Designing a minibinder against a STAS domain

An oily patch ringed by charges poses a chemical problem: a binder has to cover the hydrocarbon without stranding the polar groups around it. The target here, the sulfate transporter/antisigma-factor antagonist STAS from Bacillota, offers just such a surface. All structures and binding verdicts below come from computation, not experiment.

The target sequence: MLNIKTERQKGKISFSLSGQFDMGTADILEDAVENEDLTGVQSIAFVLSKLEFIDSTGIGELIKYYRKFAGQGITMELINENPEIEEVLELIGVREIMAEN

The starting binder, 80 residues long: MSEEEERFRRVLIQNGLLYVFLLLAYGGISDEEADRYEEKVKEDPAGTADELFRLLSKYKPPEELIDRYIRLIEYMERYQ

Modelled complex:
Amino acid sequence: MLNIKTERQKGKISFSLSGQFDMGTADILEDAVENEDLTGVQSIAFVLSKLEFIDSTGIGELIKYYRKFAGQGITMELINENPEIEEVLELIGVREIMAEN
Amino acid sequence: MSEEEERFRRVLIQNGLLYVFLLLAYGGISDEEADRYEEKVKEDPAGTADELFRLLSKYKPPEELIDRYIRLIEYMERYQ
């Protein structure tokens, strides 16, 4: 299952993901983001360090949020200390997509 | 659909999505084109993955694309 801990600071929201982020759990992140009021938010972080698993569907959701938030002038970060998750991010090119914008 | 057929379909969808995002990363398709290919991957995973593989050949050799796919599947099998 996917669990999300949401933290707010002035102008900043952090979503910390743990468990499994895939086709079966993508709706859980969508609901968590939708529940937040983005008025006045300048940056959003997705913390992936405690994820056990992510696949192309989960990464696709992060890319869609990156594009959406870039269009709204909101900076998005992917924060990760798990080397296995980082390898998947690199395989799919997500770091390259986010660096190019 | 059998359990094995569902697993195979999911693997094919993951392959197609990998190639969509690589093309997006390399600038080979627009955001709108990526959205359309993602839907197409769900409808025809094998045909779409084959089409995207051909488009990617402009950017990376086939051996690298296959290696990325194998590494992704091996990761998924370790944790699923």

The binder's first and fourth helices cover the target's I63, V88, L91, I92 and I97, while its second helix offers acids to the target's K64 and R67. A script picks the swaps, always in the binder, and each variant is compared with the best so far, the working design.

We begin with F21R and Y75E. F21 rests on the target's G60, I63 and I92, while Y75 lies against the target's F53 and V88 and hydrogen bonds to its I54 backbone. The variant is predicted to perform far worse than the working design. It has no reliable docked position, probably because charges now face oily surfaces.

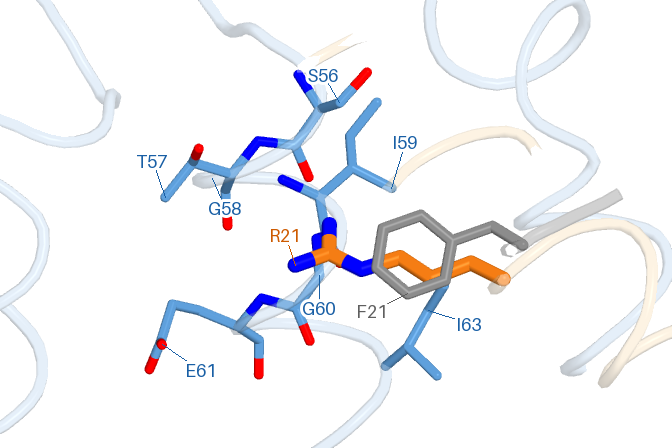
F21R overlaid on the earlier pose near the target's G60 and I63, with the old side chain gray, the new one orange and target residues blue. Dashes in these pictures mark polar contacts in a single prediction; the discussion ignores those that don't recur across predictions.

Next come M76K and Y79F. Both original residues touch the target's F53, and Y79 also hydrogen bonds to its E84. The computed outcome is strongly negative for binding. No convincing complex forms; the added charge or the missing hydroxyl could be responsible.

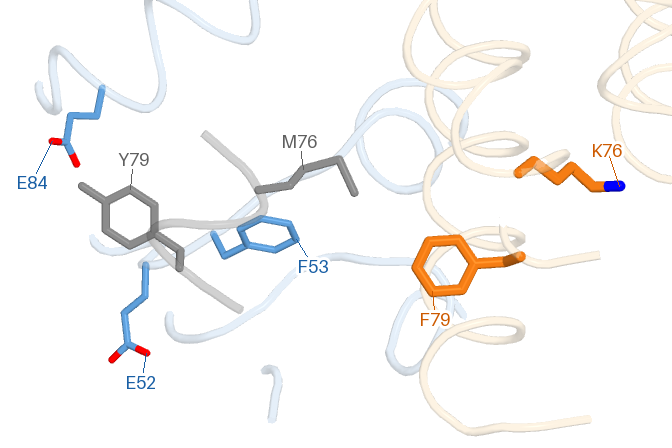
M76K and Y79F overlaid on the earlier pose by the target's E52, F53 and E84.

R68H is paired with Y79Q, another replacement for that tyrosine. R68 hydrogen bonds to the backbone of the target's E90 and L91. Following these swaps, the binder is expected to bind much more weakly. Its placement is uncertain, perhaps because histidine lacks arginine's reach and glutamine has no ring for the target's F53.

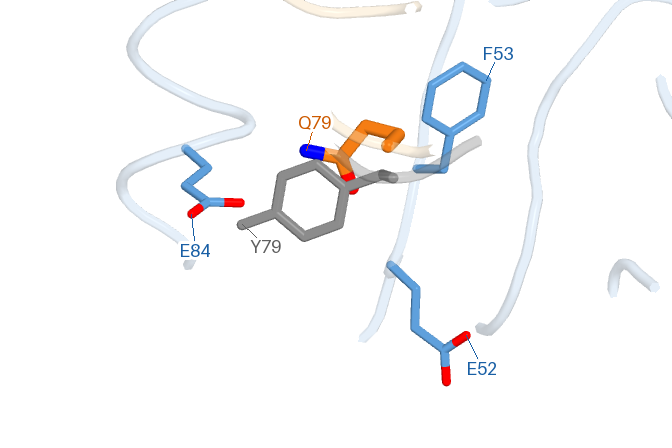
Y79Q beside the target's E52, F53 and E84.

D31Q and L72V alter a salt bridge to the target's R67 and a leucine that grazes its S56, V88, L91 and I92. The predicted outcome, with the working design as the point of comparison, is a large loss. The binder finds no clear fit. Glutamine gives up the charge, and valine is shorter and less suited to helices, so either could matter.

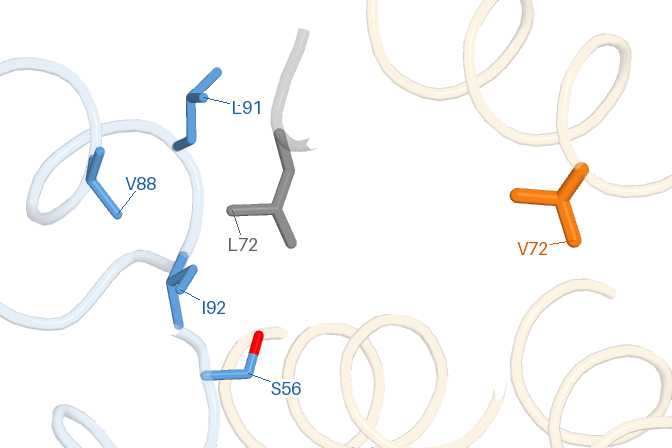
L72V overlaid on the earlier pose near the target's S56, V88, L91 and I92.

D31Q now comes with Q80F, at a terminal residue that just brushes the target's F53. The pair is a large predicted loss for binding. Docking is again unreliable, which casts suspicion on the shared loss of aspartate without isolating it.

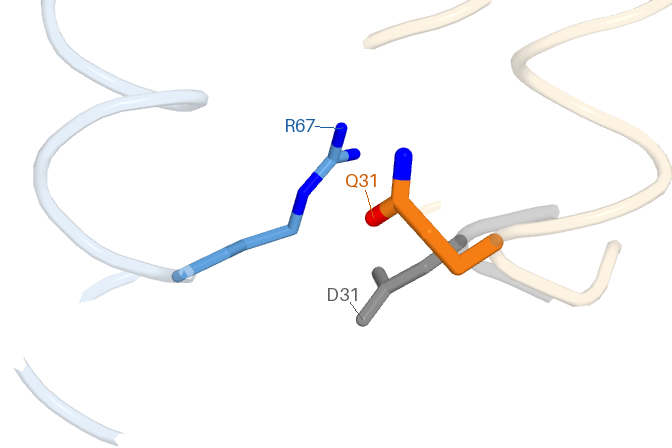
D31Q overlaid on the earlier pose beside the target's R67.

F21Y adds a hydroxyl to the ring over the target's G60, I63 and I92, and Y69E changes a residue with no lasting target contact. In a word, the prediction is better. Y21 keeps the same neighbors and E69 stays off the target, so the contacts do not explain the gain. Both swaps enter the working design.

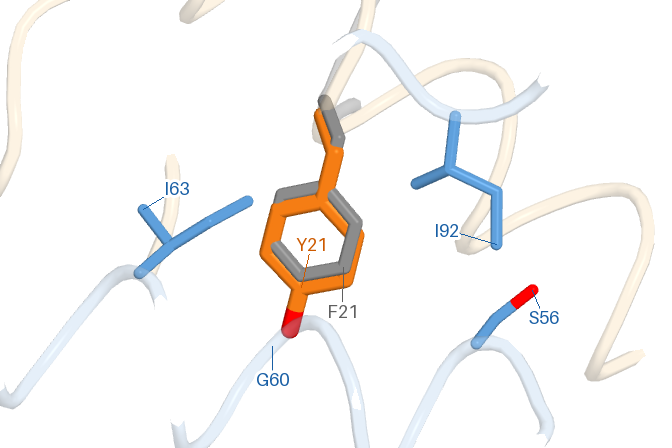
F21Y among the target's S56, G60, I63 and I92.

Y21L replaces that ring, while L22W enlarges a residue that skims the target's L91, I92 and G93. Against the target, this design is modelled to perform far worse. No dependable arrangement emerges. Leucine may cover too little of the surface opened up by the target's glycine 60, or tryptophan may crowd the interface.

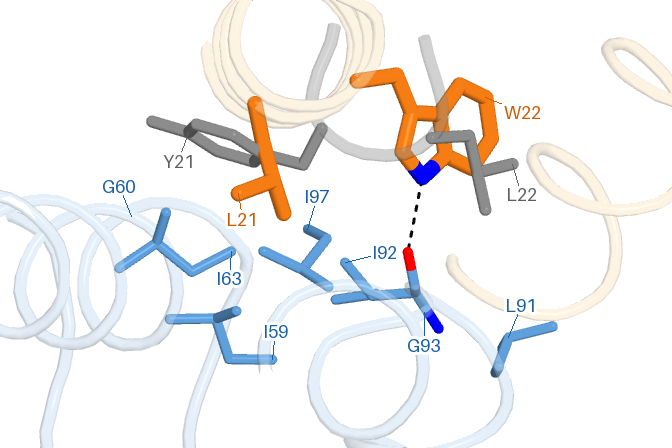
Y21L and L22W near the target's G60, I63, L91 and I92.

D31E lengthens the acid facing the target's R67, and R78P replaces an arginine in faint contact with its E84. The computed result is sharply negative for binding. The binder cannot be placed with confidence. Proline disrupts helices and is the natural suspect, though the longer acid is not cleared.

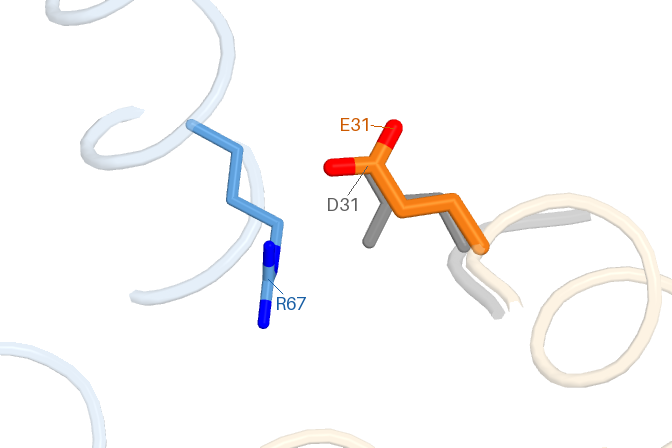
D31E overlaid on the earlier pose beside the target's R67.

I13V trims a residue that grazes the target's M23, and Y79S removes the ring that meets its F53 and E84. After these swaps, predicted binding is much weaker. There is no settled complex. Serine keeps a hydroxyl but is probably too short to stand in for tyrosine.

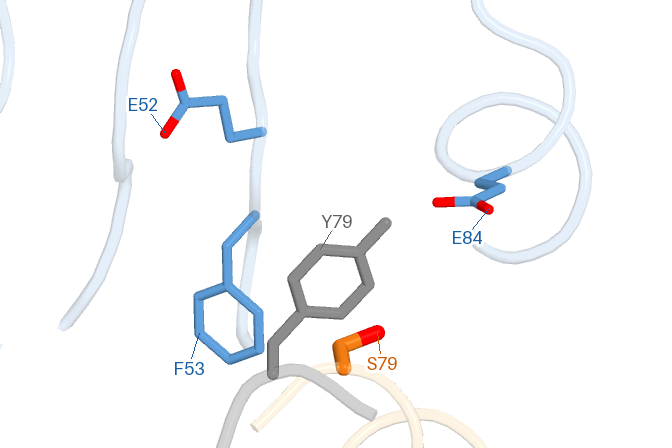
Y79S beside the target's E52, F53 and E84.

Y21F restores the original ring over the target's G60, I63 and I92, while R71E reverses a charge paired with its E87. Relative to the working design, the modelled outcome is a heavy loss. F21 now touches the target's G60 and K64, leaving I63 and I92. E71 still lies on the target's L91, but the salt bridge is gone, and repulsion between acids plausibly adds to the damage.

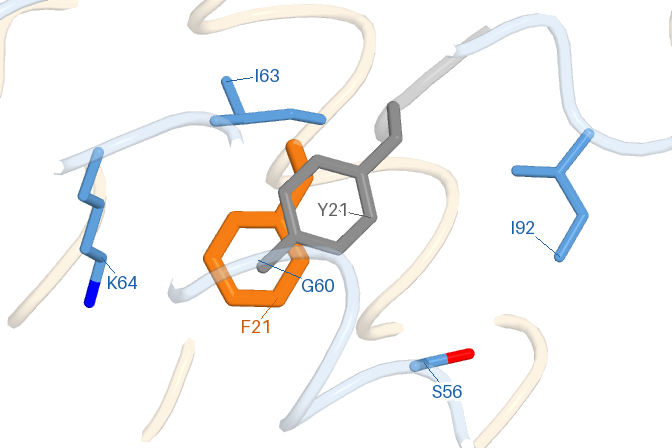
Y21F among the target's S56, G60, I63, K64 and I92.

L18M changes a residue resting on the target's I92, and A34M lengthens one with no regular target contact. Together they are a large predicted gain for binding. M18 stays on the target's I92, M34 reaches its R67, and binder R78 forms a salt bridge with its E84. Flexible methionines may fill space more fully, including along arginine's hydrocarbon stem, though the credit cannot be divided. The working design takes both.

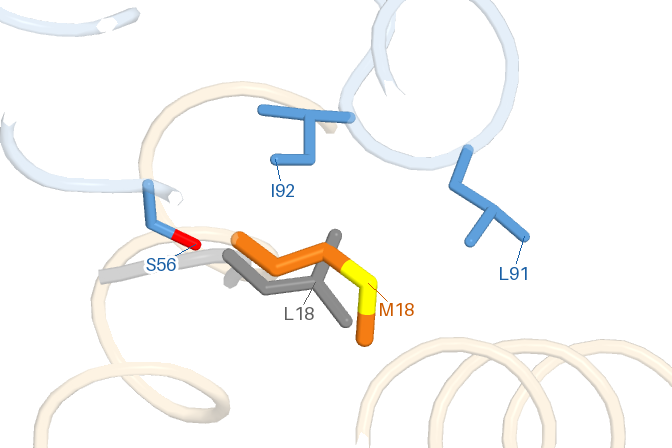
L18M near the target's S56, L91 and I92.

Y21F and Y75F each remove a hydroxyl. Y21 now covers the target's S56, G60, I63 and I92, and Y75 bonds to its I54 backbone while touching F53, E84 and V88. Summed up briefly, the prediction is much worse. F75 loses that bond and the target's F53, while F21 trades the target's S56 and I92 for K64. The hydroxyls may help seat these rings, although the starting design docks with F21.

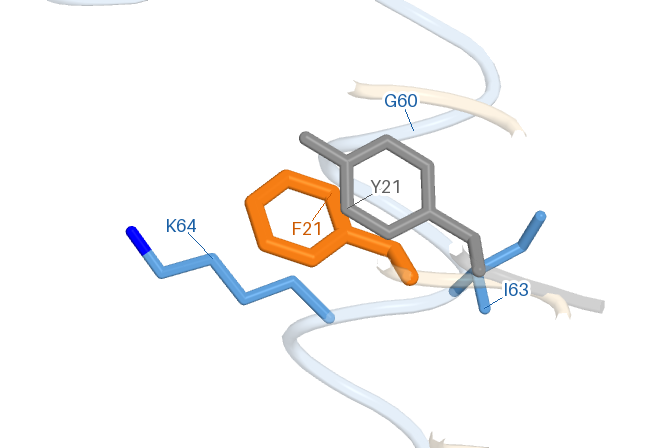
Y21F near the target's G60, I63 and K64, with the old binder overlaid on the new pose.

D35Y replaces a salt bridge to the target's R67, and Y79H changes a ring that currently touches its Q20, E52 and F53. This variant is predicted to perform better than the working design. Y35 and M34 both lie against the target's K64. H79 stays on the target's F53 and hydrogen bonds to its E84 and E52 backbone. Histidine combines a ring with hydrogen bonding, which may be what phenylalanine, glutamine and serine lack, but Y35 could equally drive the gain. Both swaps are kept.

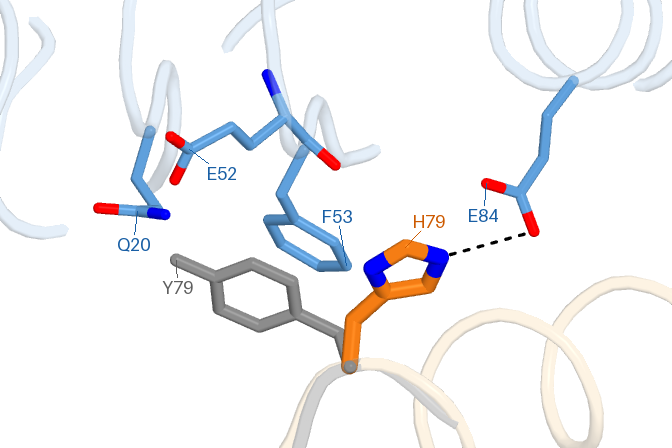
Y79H among the target's Q20, E52, F53 and E84.

Y26N shrinks a residue lying on the target's E96, and E43R reverses a charge with no stable target contact. The computed outcome is strongly negative for binding. Neither new residue holds on to the target, and binder L24 leaves the target's I97. Binder K60 and R68 pick up salt bridges to the target's E96, but these apparently cannot replace the lost packing.

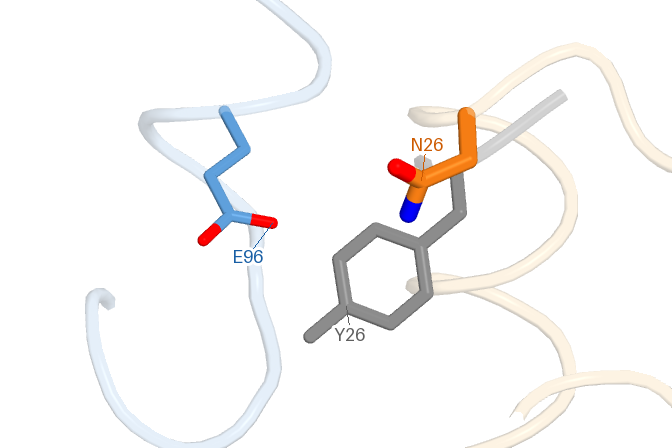
Y26N beside the target's E96.

R10Y changes a residue that brushes the target's M23, and V11N one that makes no consistent contact. With these swaps, the binder is expected to bind far more weakly. Neither new side chain engages the target, yet the binder shifts. Its Q14 loses the target's D55 and its bonds to S56, while its N15 and M18 move onto that serine.

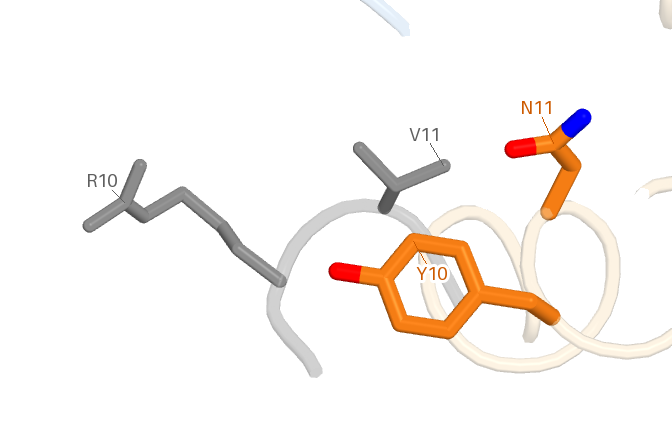
R10Y and V11N, with the old binder overlaid on the new pose and no target residue close enough to draw.

E6R and V20I both alter residues without steady target contacts. The predicted outcome against the working design is a wash. The new side chains also stay clear, which likely explains the tolerance, and binder Y21 merely slips off the target's S56. Neither swap is kept.

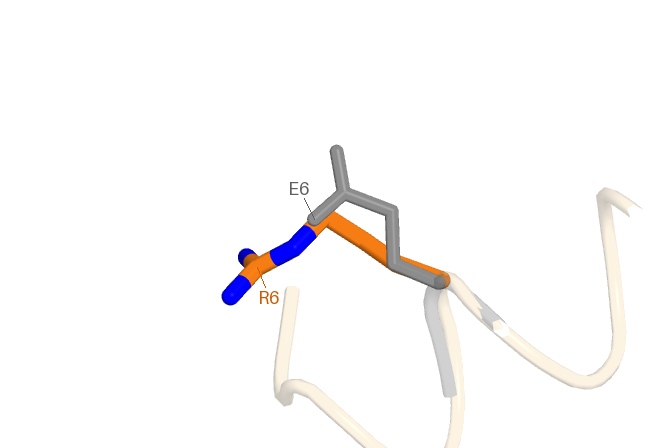
E6R, with no target residue close enough to draw.

R10Y, at the residue grazing the target's M23, returns with E63S, at a binder position off the interface. The combination is a large predicted loss for binding. The same shift appears, with binder Q14 losing the target's D55 and S56. That repetition implicates R10Y, though its slight contact does not explain why.

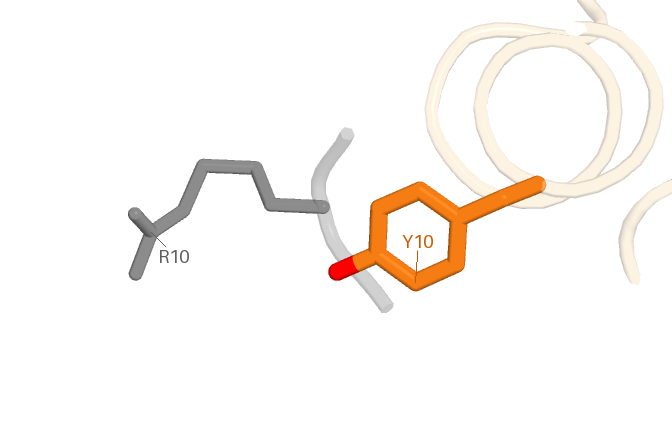
R10Y, with the old binder overlaid on the new pose and no target residue close enough to draw.

The best design overall carries L18M, F21Y, A34M, D35Y, Y69E and Y79H. It is predicted to bind far better than the start, with a confidently modelled interface.

Its sequence: MSEEEERFRRVLIQNGLMYVYLLLAYGGISDEEMYRYEEKVKEDPAGTADELFRLLSKYKPPEELIDREIRLIEYMERHQ

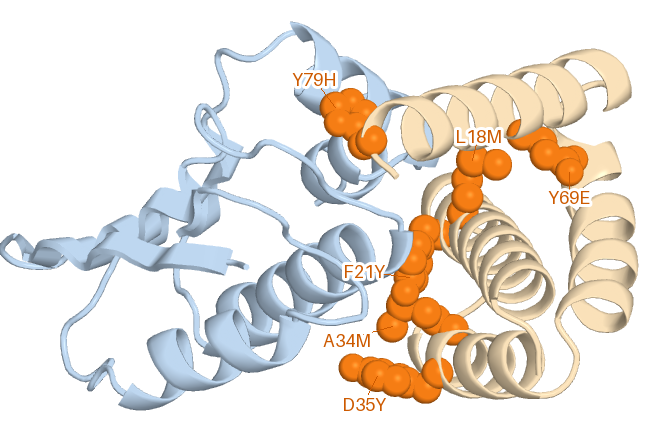
The final complex, with the target pale blue, the binder pale orange and side chains that differ from the start as orange spheres.

For this target, the predictions favor an oily center with well-placed polar groups around it. That means tyrosine at binder position 21 over the target's G60, I63 and I92, flanked by the nonpolar M18 and L24. Binder Y75 and H79 supply rings that can also hydrogen bond near the target's F53 and E84, Y26 covers the target's E96, and Q14 bonds to the target's S56 and T57.

At the rim, the predictions favor binder D31 and E38 opposite the target's R67 and K64, with M34 and Y35 along that lysine's stem. Long, positive side chains at binder positions 68, 71 and 78 suit the target's L91 backbone, E87 and E84. They weigh against charges on the oily patch, loss of the contacting rings, an acid at 71, proline in the fourth helix and tyrosine at 10. Since every swap came with a partner, these preferences remain inferences.